Side-chain substitutions in a nanobody modelled against an ASCH domain-containing protein

The starting design was a nanobody (VHH) that sat against helices and adjoining loops of an ASCH domain-containing protein, using all three complementarity-determining regions (CDRs) and part of its framework. All structures were computed, and each change in binding described here was a prediction rather than a measurement.

Target sequence: MERPKLGLIVREPYASLIVDGRKVWEIRRRKTRHRGPLGIVSGGRLIGQADLVGVEGPFSVEELLAHQEKHLAEEAFLRAYAKDEPLYAWVLENAFRYEKPLHVPRRPGRVMFVDLSEVRW

Starting nanobody: QLQLVESGGGLVQPGGSLRLSCEASGFIFSKSVLYWYRQAPGKQRELVAFIFSYGTTNYADSVKGRFTISRDNAKNTVYLQMNSLRPEDTAIYYCAKIWIRGSNYGFYWGKGTPVTVSS

Predicted starting complex, target first:
Amino acid sequence: MERPKLGLIVREPYASLIVDGRKVWEIRRRKTRHRGPLGIVSGGRLIGQADLVGVEGPFSVEELLAHQEKHLAEEAFLRAYAKDEPLYAWVLENAFRYEKPLHVPRRPGRVMFVDLSEVRW
Amino acid sequence: QLQLVESGGGLVQPGGSLRLSCEASGFIFSKSVLYWYRQAPGKQRELVAFIFSYGTTNYADSVKGRFTISRDNAKNTVYLQMNSLRPEDTAIYYCAKIWIRGSNYGFYWGKGTPVTVSS
């Protein structure tokens, strides 16, 4: 099992939906070139991981509503998030929740990714 | 003012059934997504099920096939039908709604209704 070196900050309920395997598309404003293990960080805790296997898009909100079973996001959230810009689906596989969440020091500001090299496993 | 009032909890034996209700006010119910969470003693609150405004549902694996979420837009009420109850279903059950303001969001929570499943 490969431990993630990179974490993605995700707010609840979507972080739990990811690590429990219920949400397989994470919706973001930008693409990413990252692939492979990705830690899921919420509320200063690393709660699990998934493999980032691809990016699909661009999508309008209307197009994403046709894939709601994949992303599980509310329409109102998608519209407020998108602000009329296209969105991308980061495609996740092999998600699992850790038995014990791990502490991740909070970083101030607008960070999306967090470096997990200092997490004590 | 936004309110979520749960009812229908109680004591039930394993294998029994309960139907929880959540009456809502202070927002446009028919356009909203409604969530059921639960919190067992000493554990974090967990998402059990939710239902979109157009009826699509999602369930935690631990309750799939046993619990059914439904809504009645005329009564501004969301339900959780809980069948084949197990002791691990013992928890306080909360109705919830996400509020969205700009790019921020959070939860409104009901007071909760306790469910105990024991012999």

Numbering is sequential along each chain and follows no antibody scheme. In CDR1, Val33 and Tyr35 met target Glu74. In CDR2, Phe50, Phe52 and Asn58 gathered around target Leu72, while framework Leu47 touched target Leu17 and Arg22. CDR3 laid Ile98, Ile100, Tyr105 and Phe107 over a largely nonpolar target patch that included Pro13, Tyr14 and Phe77. Each variant was made from, and compared with, the incumbent, meaning the best design up to that point.

The CDR2 substitution N58R was far inferior by the score. Asn58 had donated or accepted a hydrogen bond at target Arg22 and rested against Leu72, whereas the variant could not be placed reliably. A long, positive side chain probably suited the neighborhood of another arginine poorly.

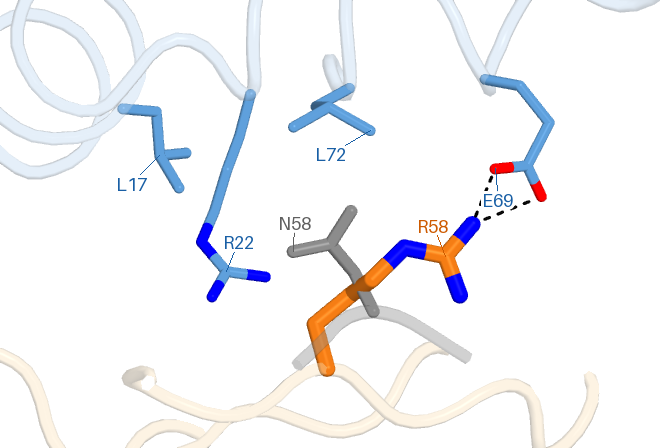
N58R beside target Leu17, Arg22, Glu69 and Leu72, with the old side chain gray, the new one orange and target residues blue. Throughout, dashed lines are the polar contacts of just the one model drawn; the text follows the consensus of the predictions, so the two can differ.

Together, V33A and F52M underperformed in silico. Ala33 still touched target Glu74 and added a backbone hydrogen bond to it, while Met52 kept target Gln68 and Leu72 and also reached Glu74. Elsewhere, Leu47 lost its backbone bond to target Arg22, and Asn58 left target Leu72. Neither substitution could be blamed individually.

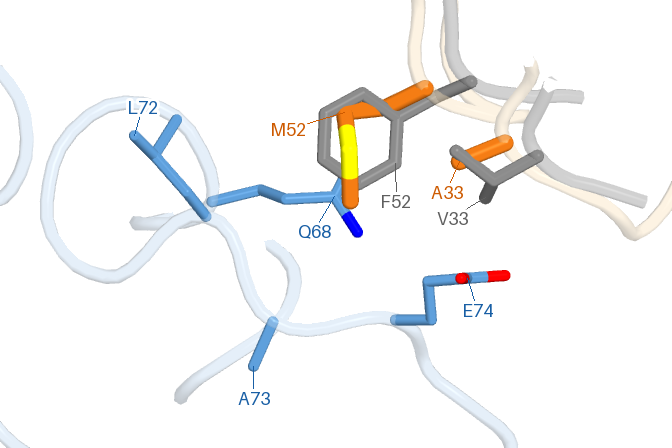
V33A and F52M with target Gln68, Leu72, Ala73 and Glu74.

N58E was predicted to destabilize the complex greatly. Glutamate might have been expected to pair with target Arg22, the hydrogen-bonding partner of Asn58, yet no dependable binding mode emerged. Complementary charge was evidently insufficient.

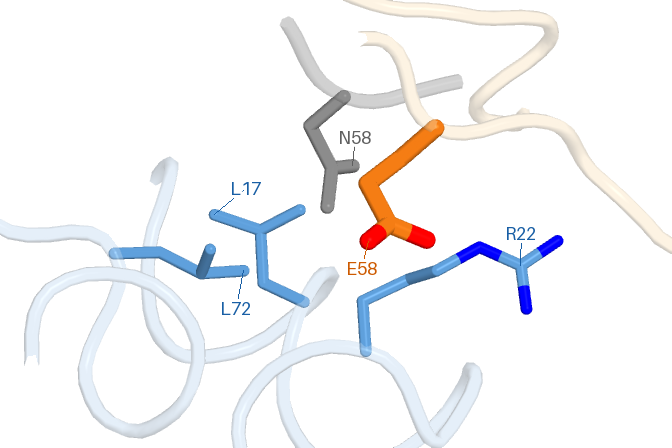
N58E near target Leu17, Arg22 and Leu72.

With Y105E in CDR3, the modelled interface deteriorated sharply. Tyr105 had lain against target Arg11, Glu12, Tyr14 and Phe77 and hydrogen-bonded to the Glu12 backbone. The variant's placement was uncertain, plausibly because glutamate removed a broad aromatic surface and brought like charge near target Glu12.

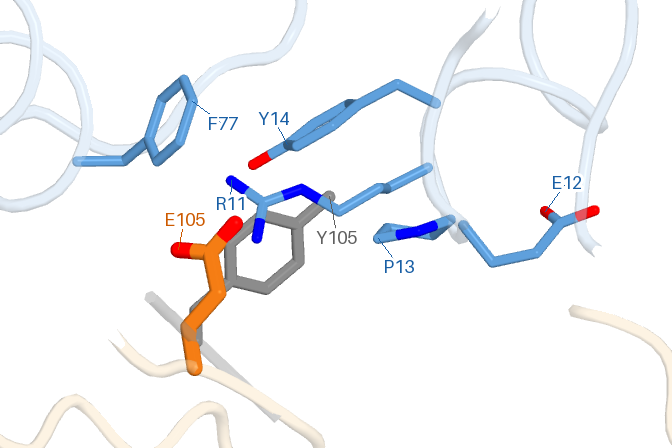
Y105E, overlaid on the incumbent's pose, with target Arg11, Glu12, Pro13, Tyr14 and Phe77.

N58D was computed to be highly unfavorable. Aspartate nearly matches asparagine in shape, but the contacts with target Arg22 and Leu72 gave way to an ill-defined complex. Taken with the arginine and glutamate results, this suggested a preference for the neutral amide over either charge.

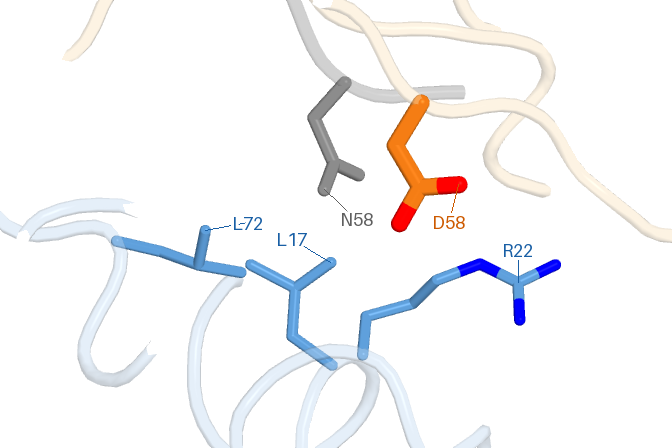
N58D alongside target Leu17, Arg22 and Leu72.

F52H underperformed by a wide margin in silico. The phenyl ring had covered target Gln68 and Leu72, and with the smaller, more polar imidazole the nanobody found no convincing position. A ring alone was apparently not enough to preserve that fit.

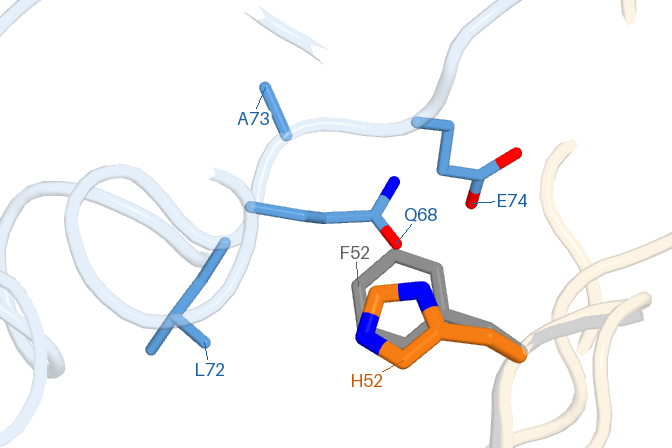
F52H, superposed on the incumbent's pose, with target Gln68, Leu72, Ala73 and Glu74.

F107I in CDR3 was superior by the score and became the incumbent. Phe107 had touched target Pro13, whereas Ile107 lay against Glu12. Binder Tyr35 now reached Pro13, framework Tyr37 hydrogen-bonded to Glu12, and framework Gln44 met target Pro101. The smaller side chain may have let these residues approach, outweighing the contacts lost between Tyr105 and target Glu12 and between Asn58 and target Leu72.

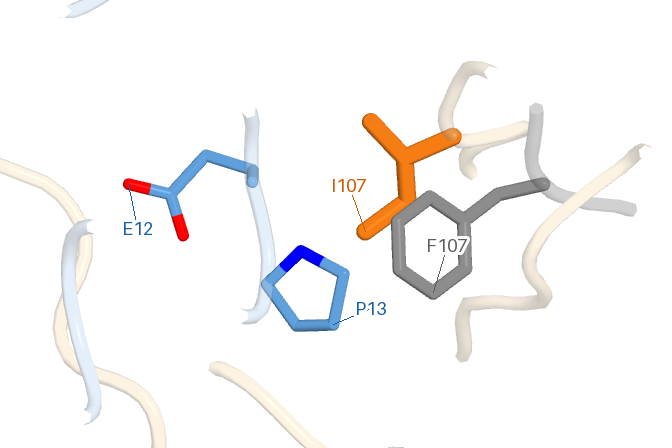
F107I with target Glu12 and Pro13.

Combining F52Q with S103Q made the modelled interface deteriorate severely. Gln52 only grazed target Leu72, giving up the phenylalanine's packing there and on Gln68. In CDR3, Gln103 leaned on target Lys83, which serine had scarcely reached. The loss at position 52 was a plausible cause, although the two effects were not separated.

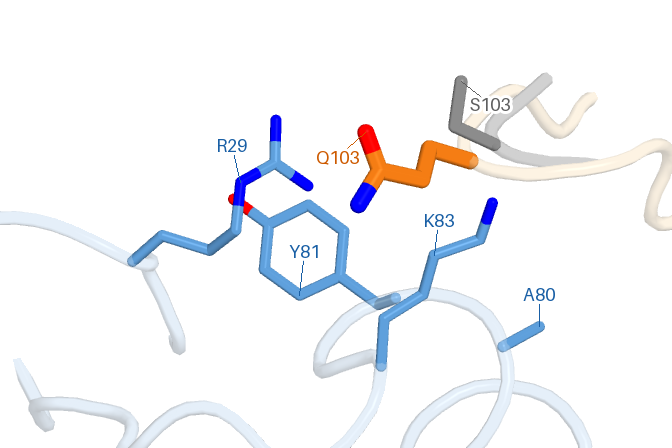
S103Q among target Arg29, Ala80, Tyr81 and Lys83.

Y59I in CDR2 left the score essentially unchanged and was not retained. Both tyrosine and isoleucine made only glancing contact with target Arg22, so this side chain seemed to contribute little.

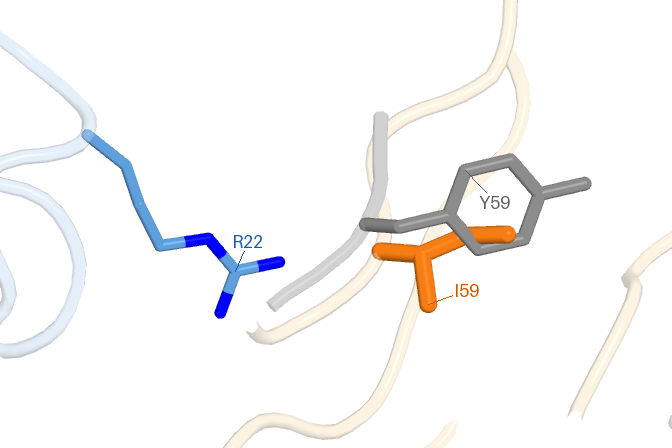
Y59I next to target Arg22.

The CDR3 substitution I100V was computed to be unfavorable. Ile100 had nestled against Ala76 and Phe77 on a target helix, while valine, one carbon shorter, merely brushed them and Ala80. In this pose the extra reach appeared to matter.

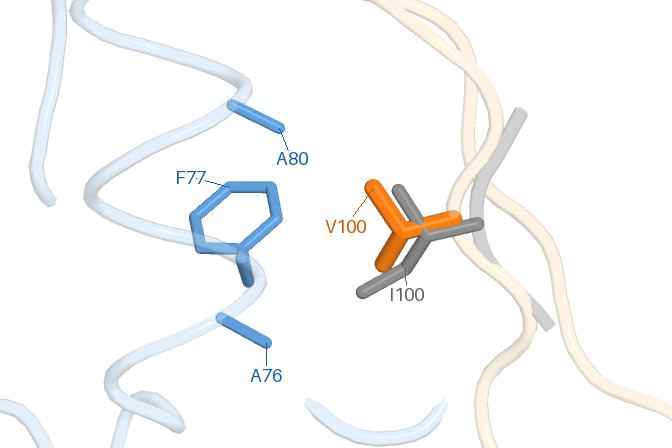
I100V facing target Ala76, Phe77 and Ala80.

A variant carrying Y59F and I100V was inferior by the score. Position 59 remained at the fringe of target Arg22, and Val100 held target Phe77 but no longer Ala76. The result was consistent with the cost of I100V alone.

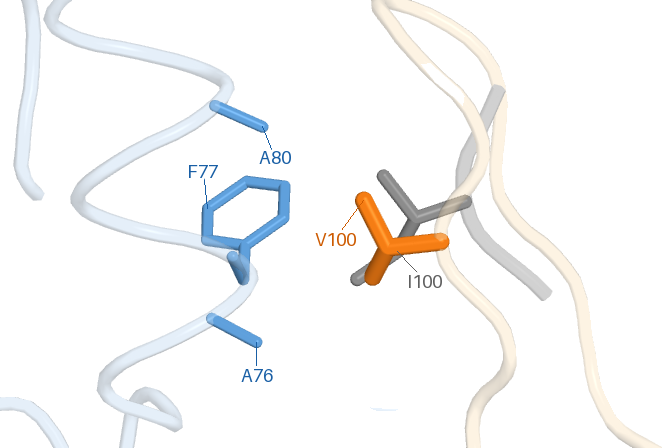
I100V, from the paired variant, with target Ala76, Phe77 and Ala80.

Y54Q in CDR2 was neutral in silico, and the incumbent stood. Tyr54 had hydrogen-bonded to target Gln68, while glutamine made no lasting contact. That bond was presumably worth little, as is common where water can replace a polar partner.

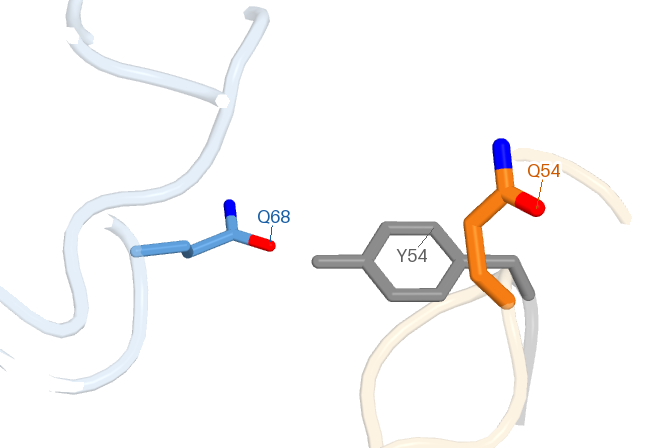
Y54Q and target Gln68.

Y35F in CDR1 was predicted to destabilize the complex. Tyr35 had contacted target Pro13 and hydrogen-bonded to Glu74, but without the hydroxyl the ring only skimmed target Leu17. The nanobody shifted, gaining contacts with target Gln68, Glu69 and Glu74 through other residues while losing framework contacts made by Tyr37, Gln44 and Leu47. The hydroxyl probably helped to hold this particular pose.

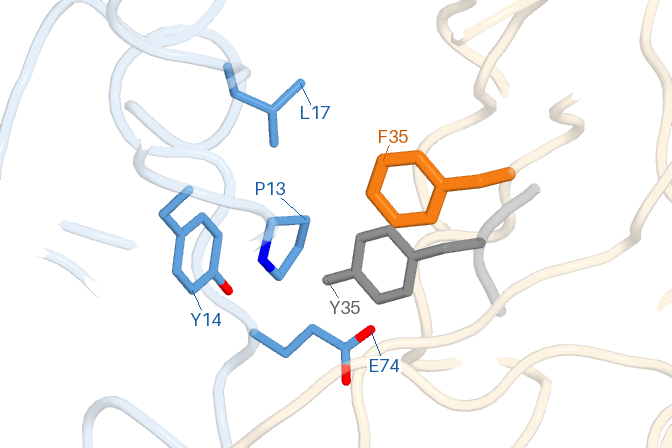
Y35F with target Pro13, Tyr14, Leu17 and Glu74.

The pair V33Y and S103E proved far inferior by the score. Tyr33 kept valine's contact with target Glu74 and added hydrogen bonds to Gln68 and the Ala73 backbone. Glu103 formed salt bridges with target Arg29 and Lys83, both barely within reach of serine. However, Tyr35 lost its hold on target Glu74, and Tyr37 its bond to target Glu12. The bulky ring may have displaced Tyr35, though a cost from Glu103 could not be excluded.

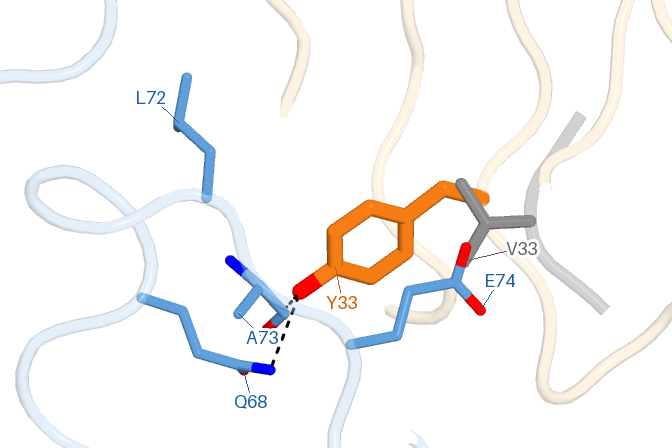
V33Y with target Gln68, Leu72, Ala73 and Glu74.

With V33I the modelled interface improved, and the substitution joined F107I in the incumbent. Valine had touched only target Glu74, whereas isoleucine also spanned Gln68 and Leu72 and bonded to Glu74 through its backbone. The pose shifted, so that Lys31 formed a salt bridge with target Glu75, Phe52 reached target Glu69, and the Tyr59 backbone bonded to target Arg22. Tyr35 let go of target Pro13 and Glu74, a loss that the broader aliphatic packing and new contacts apparently repaid.

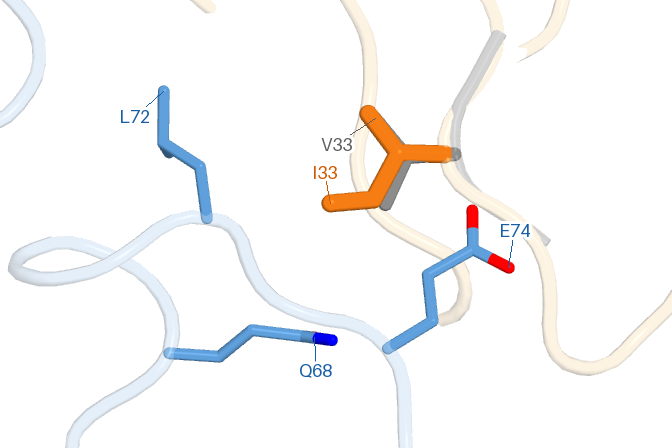
V33I, with the previous nanobody overlaid on the new pose, beside target Gln68, Leu72 and Glu74.

Y59F together with Y105W underperformed in silico. Phe59 preserved the backbone bond to target Arg22, and Trp105 retained the tyrosine's contacts with target Arg11, Tyr14 and Phe77 while adding Glu12. The salt bridge from Lys31 to target Glu75 disappeared, but the contacts did not clearly explain the decline.

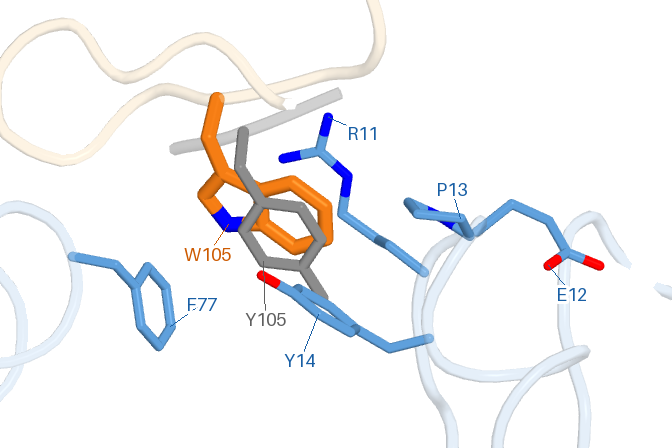
Y105W amid target Arg11, Glu12, Pro13, Tyr14 and Phe77.

F52T combined with I100V was predicted to stabilize the complex, and both were kept. Thr52 held target Gln68 and Glu69 but released Leu72, while Val100 matched the contacts that isoleucine made in this pose with target Glu74, Ala76 and Phe77. Phe50 gained target Glu69, and the backbones of Leu47 and Ser53 bonded to target Arg22 and Gln68, respectively, although the Lys31 salt bridge and Tyr59 bond were lost. With Ile33 now covering target Leu72, a small residue at 52 may have let CDR2 settle closer, but neither substitution was tested alone in this background.

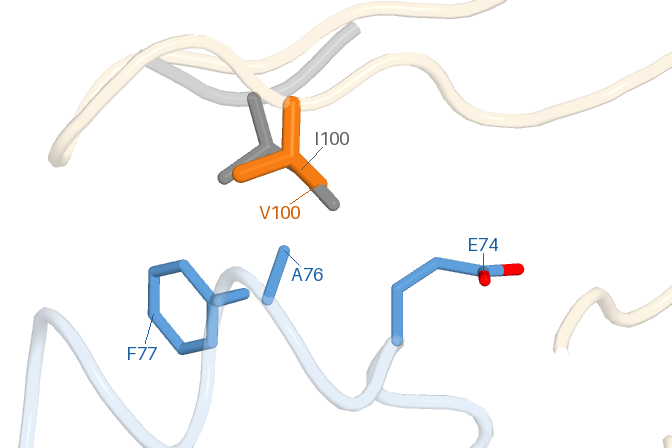
I100V against target Glu74, Ala76 and Phe77.

This variant, carrying V33I, F52T, I100V and F107I, was the best overall. It was far superior to the starting design by the score, and its interface was predicted with confidence.

Final nanobody: QLQLVESGGGLVQPGGSLRLSCEASGFIFSKSILYWYRQAPGKQRELVAFITSYGTTNYADSVKGRFTISRDNAKNTVYLQMNSLRPEDTAIYYCAKIWVRGSNYGIYWGKGTPVTVSS

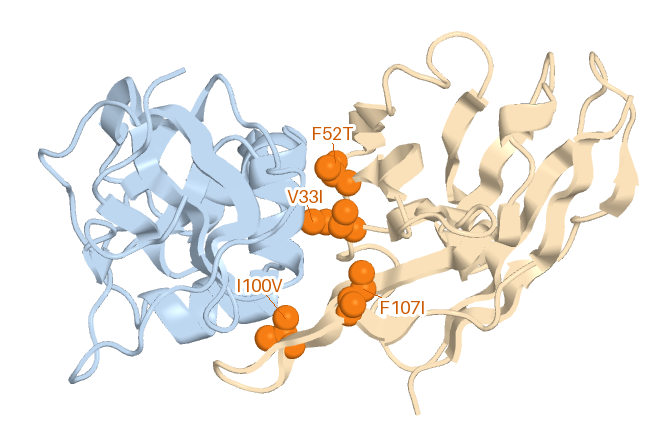
The whole final complex, with the target pale blue, the nanobody pale orange and side chains that differ from the start as orange spheres.

Overall, the predictions favored a binder that covered two target regions with closely fitted side chains. Over target Pro13, Tyr14 and Phe77, the preferred design used tyrosine at 105 and aliphatic residues at 98, 100 and 107. Along target Gln68, Glu69, Leu72 and Glu74, it used isoleucine at 33, phenylalanine at 50 and threonine at 52. Neutral Asn58 was favored opposite target Arg22, and further polar links, untested by substitution, joined Ser53 to target Gln68, Lys97 to target Glu74 and Asn104 to target Arg11. The side chains at 54 and 59 appeared to matter little.

The predictions disfavored charge at binder position 58, glutamate at 105, histidine at 52 and removal of the Tyr35 hydroxyl while it engaged target Glu74. Alanine or tyrosine at 33, methionine or glutamine at 52, longer polar residues at 103 and tryptophan at 105 fared poorly, though only as members of pairs. Smaller side chains at 52 and 100 were favored only together and with Ile33 present, so the preferred size at one position seemed to depend on how the rest of the nanobody sat.